# Shaping a minibinder against a YlbF family regulator

The target was a YlbF family regulator from Vallitalea, or possibly one domain of that protein.

Target sequence: MDYIEETKLFVDKIKHLKEYNDYLNCKNVIESNPQLQQEIVEYKKKSFNIHSEYGDGSFECYENMLRLNEEYNETIEKTEVKEFLNAENKLSRIIEAIYNCIAECLNFNISFIE

The starting design was a helical minibinder of 76 residues.

Starting sequence: SEKEKELEEVKKRMKRVRKAHDVFKAAFQEALAKGELTPEEVKLSKAHLDLLAQFYDNNLERFVELMSEIREEEAQ

The predicted pose of the binder on its target:
């Protein structure tokens, strides 16, 4: 079995999804505005790193995320940014579901990484 | 409640995805420093790290949403 070729055939099906094409269109709009793209990158970096001080899922993590969203409100409330973040979220949820399905069906013991 | 159960599952996923991201990043940086990666492998590794970071962000967004909803319900 050619695992790579079978995977490419499956990925071609993903590329026909509305969610994939929406993501590409929204991404192109953001990439045409380098300053806005930079602001989104900084927002995502800050969002991802909040846990380093407070721990994932803590109340402090929640409070600091609210403050971050207030700080970046003008950026994240722009129509093209909302559309991009929403499209990105929808596509990435599909990808995450696929990863989880693979792990569950194969019964990989990923939790040993604890 | 259903929201509190979902909140605990989201917290668990955040921790799991963070750990997977950090483990992969450390392995990637070590392999990169040793010159063990082709340019294509570097590109694919960075894409994988970006996906893991995005999986974390999705759960963080849901975490904030659930926390806000639960706090609003408790205030009423």
């Amino acid at each position: 079995m050619d695992y790579i070729e079978e995977t490419k055939l499956f990925v071609d099906k993903i590329k026909h999804l509305k969610e994939y094409n929406d993501y590409l269109n929204c991404k192109n709009v953001i990439e045409s505005n380098p300053q806005l793209q930079q602001e989104i990158v900084e927002y995502k970096k800050k969002s991802f790193n909040i846990h380093s001080e407070y721990g994932d899922g803590s109340f402090e993590c929640y409070e600091n995320m609210l403050r971050l969203n207030e700080e970046y409100n003008e950026t994240i409330e722009k129509t093209e940014v909302k559309e991009f973040l929403n499209a990105e979220n929808k596509l990435s949820r599909i990808i995450e579901a696929i990863y989880n399905c693979i792990a569950e069906c194969l019964n990989f013991n990923i939790s040993f990484i604890e | 409640s259903e929201k509190e159960k979902e909140l605990e599952e989201v917290k668990k996923r955040m921790k799991r995805v963070r750990k997977a991201h950090d483990v992969f990043k450390a392995a990637f940086q070590e392999a990169l420093a040793k010159g063990e990666l082709t340019p294509e492998e570097v590109k694919l590794s960075k894409a994988h790290l970006d996906l893991l970071a995005q999986f974390y962000d999705n759960n963080l967004e849901r975490f904030v949403e659930l926390m806000s909803e639960i706090r609003e319900e408790e205030a009423q």

The site on the target was mostly helical. It ran from a patch around Phe48, through a loop containing Asp56 and Gly57, to a hydrophobic surface formed by Phe59, Tyr62 and Met65. It also included a more polar helical face from Glu88 to Tyr99.

The structures were computed rather than measured, so every effect on binding described here is a prediction. A script chose the edits, and each candidate was built from, and compared with, the best design so far.

## The target loop and its aromatic neighbours

The first edit was Lys11→Tyr in the binder's first helix, where lysine lay against target Gly57. Predicted affinity decreased sharply, and the complex could no longer be modelled with confidence. A rigid ring may have fitted poorly so close to the loop's backbone, but there were no reliable contacts to confirm this.

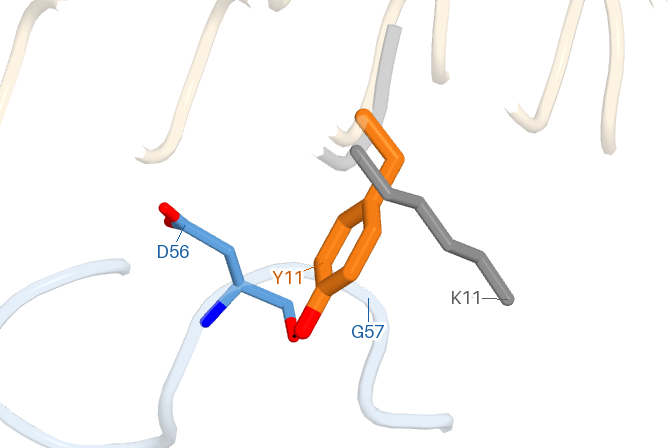
Lys11→Tyr beside target Asp56 and Gly57, with the old side chain gray, the new one orange and target residues blue. Throughout, dashed lines are the polar contacts of just the one model drawn; the discussion ignores those that don't recur across predictions.

In the binder's second helix, Arg71→Phe replaced a side chain that rested on target Phe59 and Tyr62. The edit was predicted to be tolerated, with no clear gain, and was not kept. Phenylalanine touched the same rings, while binder Met14 picked up contact with target Asp56. Arginine had probably been supplying packing surface, which a ring could also provide.

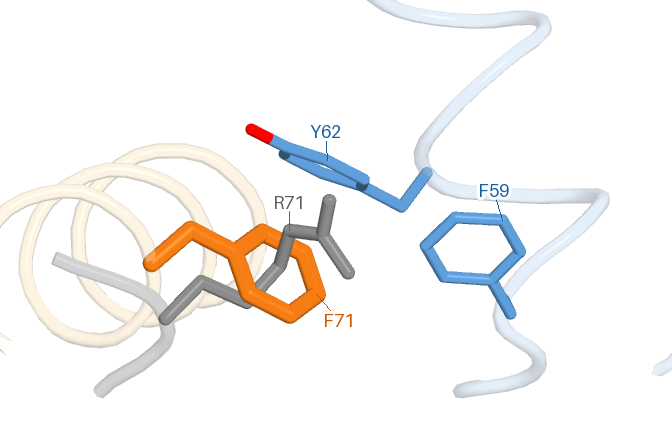
Arg71→Phe with target Phe59 and Tyr62.

Binder Phe63 packed against target Gly57 and Tyr62, and the next candidate carried Phe63→His. It was expected to be a weaker binder. Histidine still touched Gly57 and formed a hydrogen bond to its backbone, but lost Tyr62. The new polar bond apparently did not make up for the missing aromatic packing.

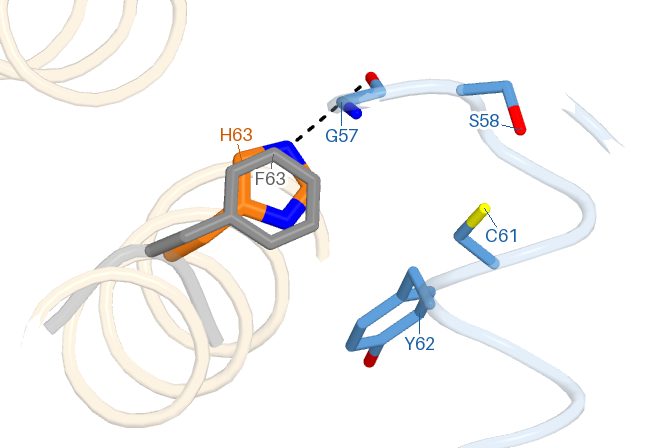
Phe63→His among target Gly57, Ser58, Cys61 and Tyr62.

Arg18→Trp changed a well-connected residue in the binder's first helix. Arginine touched target Phe48, His51 and Asp56, with hydrogen bonds to His51 and the Phe48 backbone and a salt bridge to Asp56. Predicted affinity stayed about level, so arginine remained. Tryptophan kept the Phe48 packing and His51 contacts but gave up the salt bridge, and binder Asn59 and Glu61 lost hydrogen bonds. Its broad ring may have compensated.

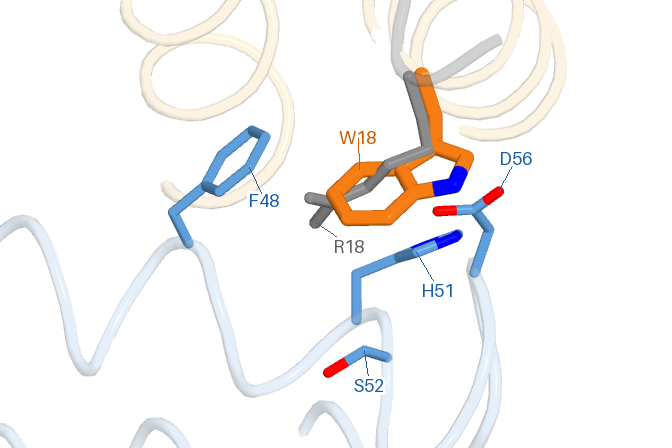
Arg18→Trp near target Phe48, His51, Ser52 and Asp56.

Leu60→Ala, Phe63→Tyr and Ser68→Asn came together in the binder's second helix. The leucine had touched target Ser47 and Met65, the phenylalanine had met Gly57 and Tyr62, and the serine had hydrogen-bonded to Tyr62. The combination was predicted to be severely damaging and yielded no dependable bound structure. Losing hydrophobic bulk while adding polar groups was a plausible cause, though no single edit could be blamed.

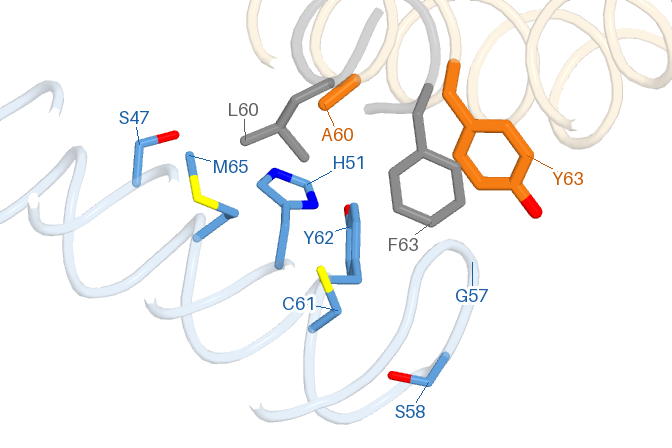
Phe63→Tyr and Leu60→Ala with target residues including Ser47, Gly57, Tyr62 and Met65.

## The polar face and the Tyr62 surface

Still on the starting design, Asn58→Thr altered a binder residue that hydrogen-bonded to target Asn89 and Ser92 and leaned on Arg93. This was predicted to strengthen binding, and the candidate became the best design so far. Threonine preserved those interactions and added packing against Asn89 and Ser92, while binder Met14 met target Asp56. The likely advantage was a compact side chain offering both a hydroxyl for bonding and a methyl for packing.

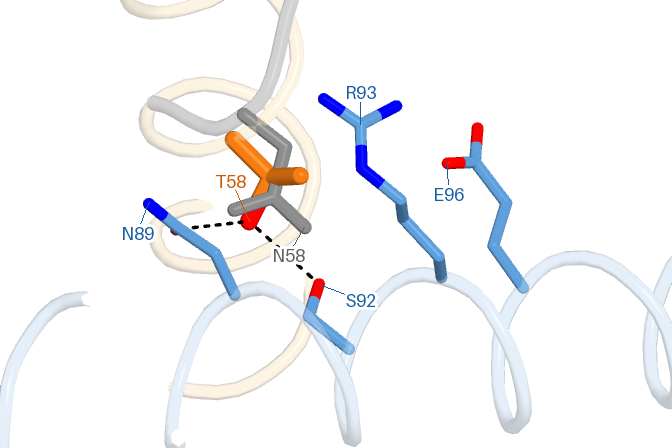
Asn58→Thr facing target Asn89, Ser92, Arg93 and Glu96.

Arg71→Ala shortened the binder side chain lying across target Phe59 and Tyr62. Predicted affinity decreased. Alanine made no lasting contact with the target. Together with the earlier phenylalanine result, this suggested that the position needed enough size to reach the rings, with charge being optional.

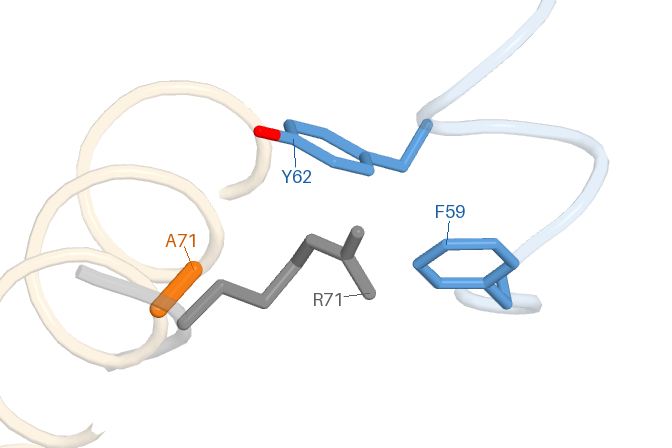
Arg71→Ala opposite target Phe59 and Tyr62.

Nearby, Ser68→Lys replaced a binder serine that both touched and hydrogen-bonded to target Tyr62. Binding was predicted to be essentially unchanged, and the edit was set aside. Lysine kept the packing without the hydrogen bond, so that bond was probably dispensable when a longer side chain could lie along the ring.

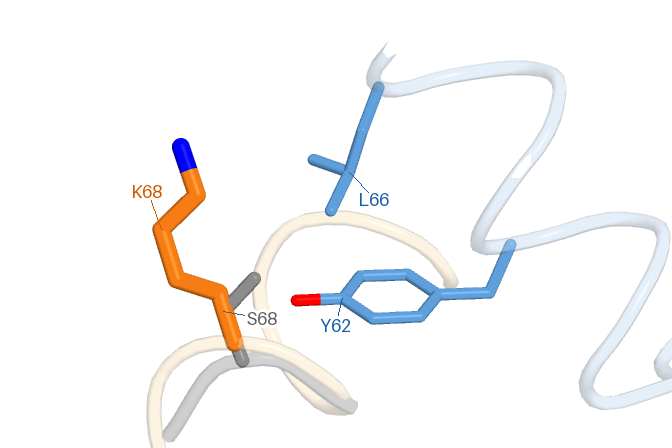
Ser68→Lys with target Tyr62 and Leu66.

## Around target Phe48 and Asp56

Arg18→Lys exchanged one positive binder residue for another, where arginine contacted target Phe48, His51 and Asp56. The swap was predicted to be tolerated but was not adopted. Lysine retained the salt bridge to Asp56 and the bond to the Phe48 backbone, though it no longer touched His51. A long chain with a charged tip could apparently do most of the same work.

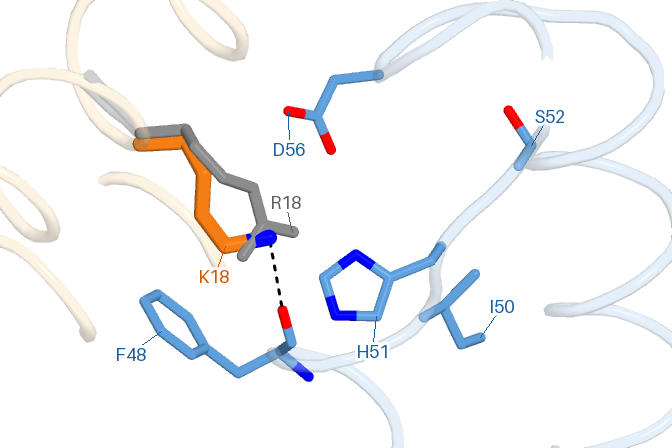
Arg18→Lys near target Phe48, His51 and Asp56.

One helical turn along, binder His21 rested against target Phe48. The His21→Met candidate was expected to be a weaker binder. Methionine still reached Phe48, but binder Leu60 lost its packing with target Ser47, as did binder Ser68 with target Tyr62. Replacing a flat ring with a flexible chain may have shifted how the binder sat.

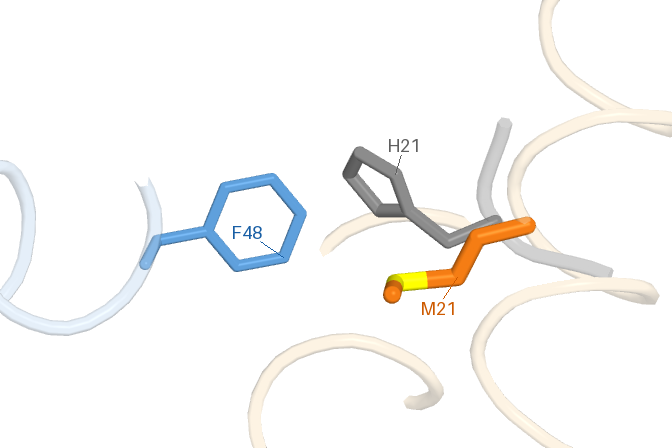
His21→Met beside target Phe48.

His21→Ile put a branched side chain in place of the same histidine against target Phe48. It too was predicted to weaken binding. Isoleucine maintained the contact, so the contacts did not explain the result. Since neither hydrophobic replacement matched histidine, its ring shape or polarity may have mattered.

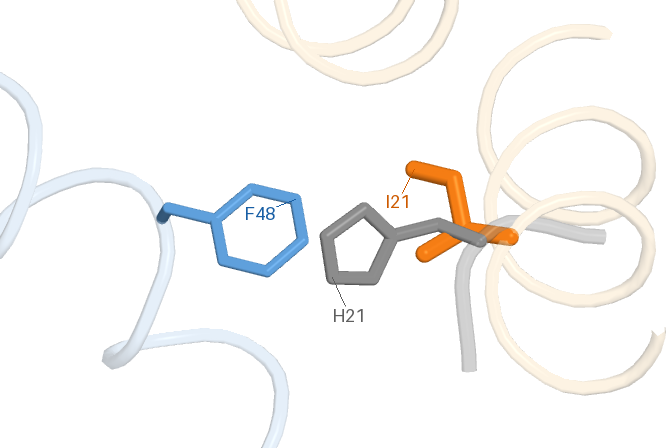
His21→Ile beside target Phe48.

Next came Met14→Asn, at a binder position that packed against target Asp56. Predicted affinity fell. Asparagine only grazed Asp56, and binder Lys15 and Arg18 lost their contacts with it, including the salt bridge. Methionine may have helped seat this whole stretch against the loop. The salt bridge alone was an unlikely explanation, since tryptophan at position 18 had managed without it.

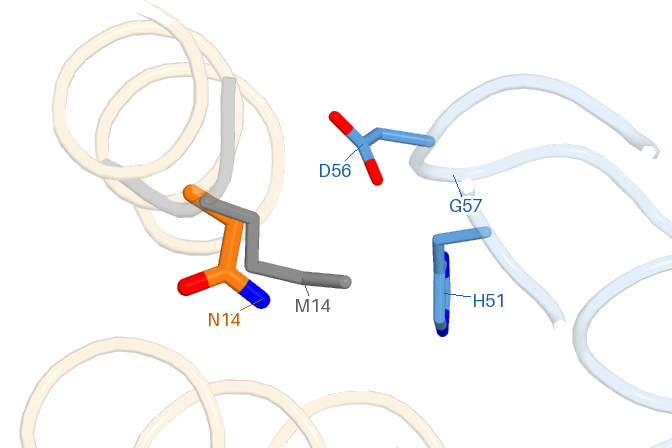
Met14→Asn with target His51, Asp56 and Gly57.

In the binder's second helix, Asp57→Leu replaced a residue that only brushed target Lys44, Ser47 and Phe48. Predicted affinity increased, and Leu57 joined Thr58 in the best design so far. Leucine settled against those same residues, although binder Gln54 lost its hydrogen bond to Lys44. The Phe48 ring and the carbon chain of Lys44 probably suited a hydrophobic partner better than a short, charged one.

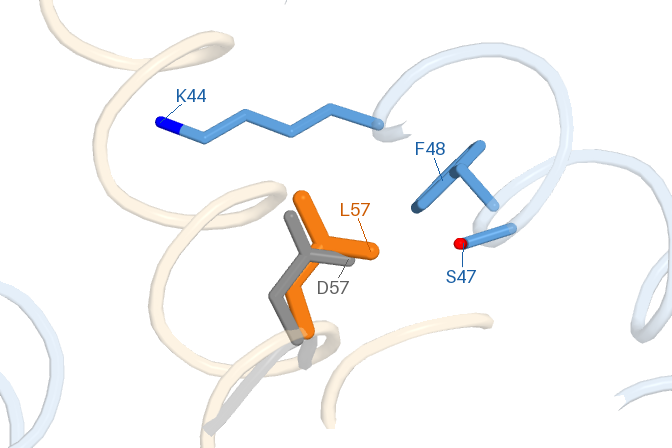
Asp57→Leu facing target Lys44, Ser47 and Phe48.

## The middle of the binder's second helix

One candidate combined Phe55→Lys, Tyr56→Gln and Leu57→Asp. Binder Phe55 had packed against target Ile95 and Glu96, while binder Tyr56 had touched target Phe48 and hydrogen-bonded to His51 and Asp56. The leucine had covered target Lys44, Ser47 and Phe48. This was expected to be a far weaker binder, and its placement on the target was uncertain. Stripping so much nonpolar surface from adjacent positions was the likely cause, but the individual effects could not be separated.

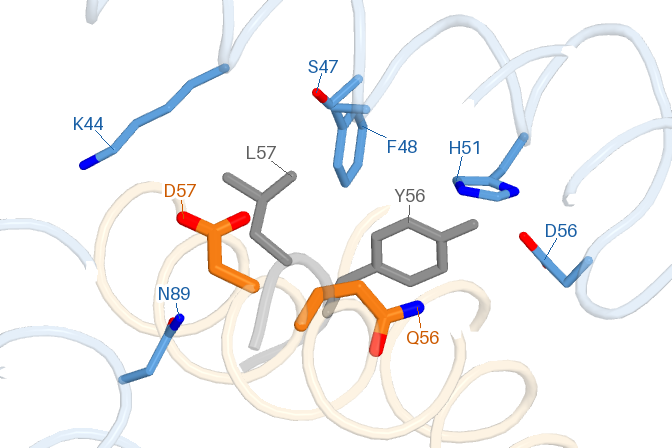
Leu57→Asp and Tyr56→Gln, overlaid on the earlier design's pose, near target Lys44, Phe48, His51 and Asp56.

Met14→Leu, Arg18→Phe and Leu60→Gln spanned both binder helices. The methionine had touched target Asp56, the arginine had bonded to Asp56 and the Phe48 backbone, and the leucine had packed against Ser47, His51 and Met65. Together they were predicted to weaken binding. Neither Leu14 nor Phe18 contacted Asp56, though the new ring met target Phe48, His51 and Ser52. Gln60 bonded to the target's Ser47 backbone, and binder Met67 lost target Phe59. A looser hold on the loop or added polarity beside Met65 could have contributed.

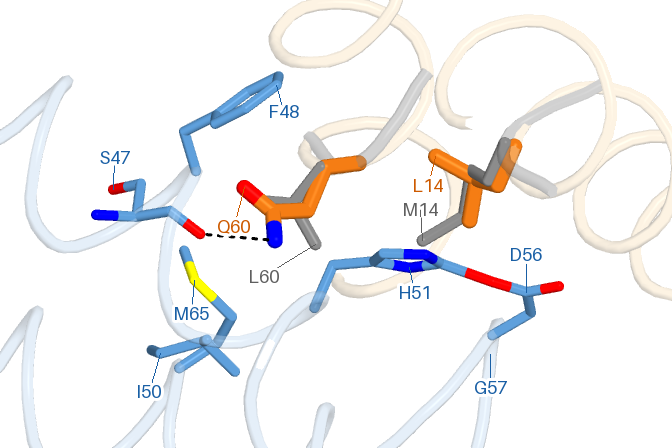
Leu60→Gln and Met14→Leu with target residues including Ser47, His51, Asp56 and Met65.

Leu57→Gly removed the binder side chain covering target Lys44, Ser47 and Phe48. The edit was predicted to be damaging. Glycine had no persistent contact with the target, supporting the idea that leucine's packing mattered. Its flexible backbone may also have made the helix less stable.

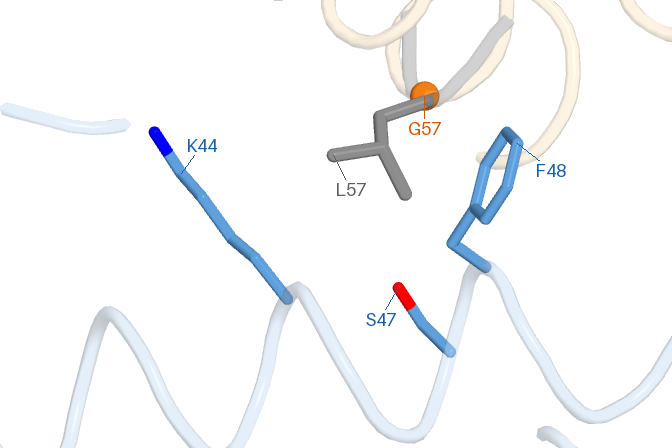
Leu57→Gly opposite target Lys44, Ser47 and Phe48.

The next candidate carried Gln54→Thr, Phe55→Ile and Tyr56→Asn. On the target, the glutamine had touched Glu88, the phenylalanine Ile95 and Glu96, and the tyrosine Phe48, His51 and Asp56. Predicted affinity decreased. Thr54 kept its contact, but Ile55 lost target Ile95 and Asn56 lost target Asp56. Surrounding contacts also shifted, with binder Arg18 losing its bond to the target's Phe48 backbone. The smaller residues probably lacked the reach of the rings, though none was tested alone.

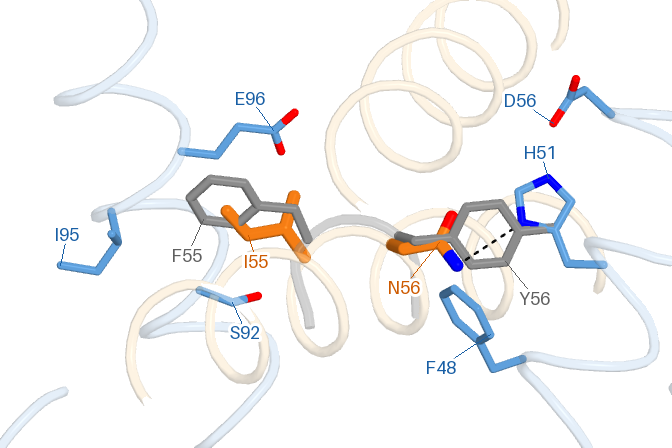
Tyr56→Asn and Phe55→Ile with target Phe48, His51, Asp56, Ile95 and Glu96.

Ala53→Ser, Phe55→Met and Leu57→Val followed. Binder Ala53 and Leu57 had both touched target Phe48, with the leucine also reaching Lys44 and Ser47, while binder Phe55 had met target Ile95 and Glu96. The set was predicted to weaken binding greatly. Ser53 still touched Phe48, Met55 kept only Glu96, and Val57 kept only Phe48. Binder Gln54 and Glu61 gained hydrogen bonds. Thinner packing and the lower helix preference of serine and valine may have contributed, but the contacts did not fully explain so large a drop.

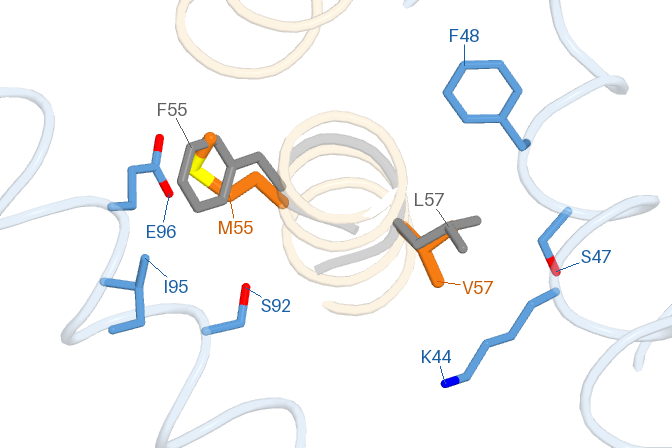
Phe55→Met and Leu57→Val with target Lys44, Ser47, Phe48, Ile95 and Glu96.

Another candidate joined Glu30→Lys, Asn59→His and Glu61→Ser. Binder Glu30 had no regular target partner, binder Asn59 hydrogen-bonded to target Glu96, and binder Glu61 formed a salt bridge with target Arg93. The combination was predicted to be advantageous and was kept. His59 preserved the hydrogen bond and also packed against Glu96. Ser61 gave up the salt bridge and only skimmed target Asn89, while Lys30 remained without a partner. The histidine packing or the binder's more positive charge may have helped against this acidic target, but no edit was isolated.

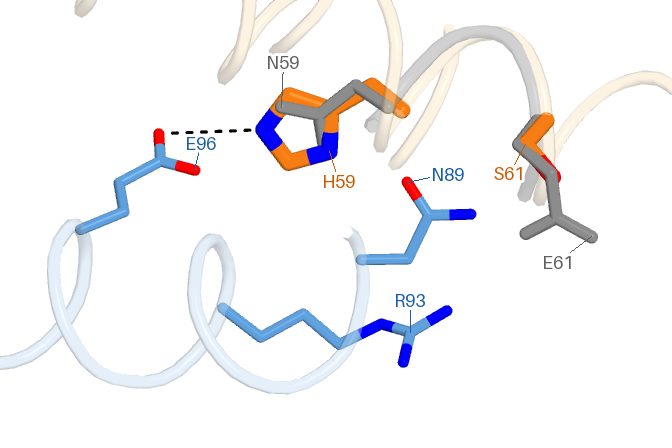
Asn59→His and Glu61→Ser facing target Asn89, Arg93 and Glu96.

## The interface as a whole

The best design overall carried Glu30→Lys, Asp57→Leu, Asn58→Thr, Asn59→His and Glu61→Ser. It was expected to be a much stronger binder than the starting design, and its interface was modelled with confidence.

Final sequence: SEKEKELEEVKKRMKRVRKAHDVFKAAFQKALAKGELTPEEVKLSKAHLDLLAQFYLTHLSRFVELMSEIREEEAQ

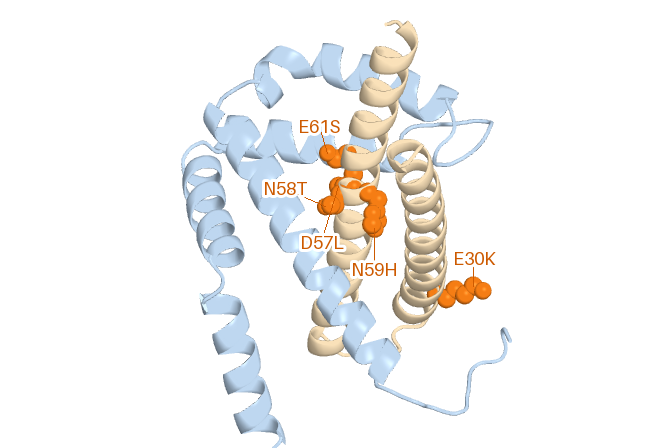
The final complex, with the target pale blue, the binder pale orange and side chains that differ from the start as orange spheres.

The predictions favored a binder whose second helix packed closely across the site. The clearest preferences were a hydrophobic leucine at binder position 57, against target Lys44, Ser47 and Phe48, and a threonine at 58 that could both pack and hydrogen-bond with target Asn89 and Ser92. Grouped edits gave less direct support for aromatic residues at binder positions 55 and 56, histidine at 59 and leucine at 60.

Against the target's Tyr62 surface, the predictions favored phenylalanine at binder position 63 and a large side chain at 71, while 68 accepted serine or lysine. On the binder's first helix, they favored keeping Lys11 and Met14 against the target loop and His21 against target Phe48. Position 18 accepted arginine, lysine or tryptophan.

The changes to avoid, by these predictions, were a bulky ring at binder position 11, aliphatic replacements at 21, very small residues at 57 or 71, and trading the packing side chains at 14, 55 to 57, 60 and 63 for smaller or more polar ones. Polar residues were most favored where they kept an existing hydrogen bond and added close packing as well.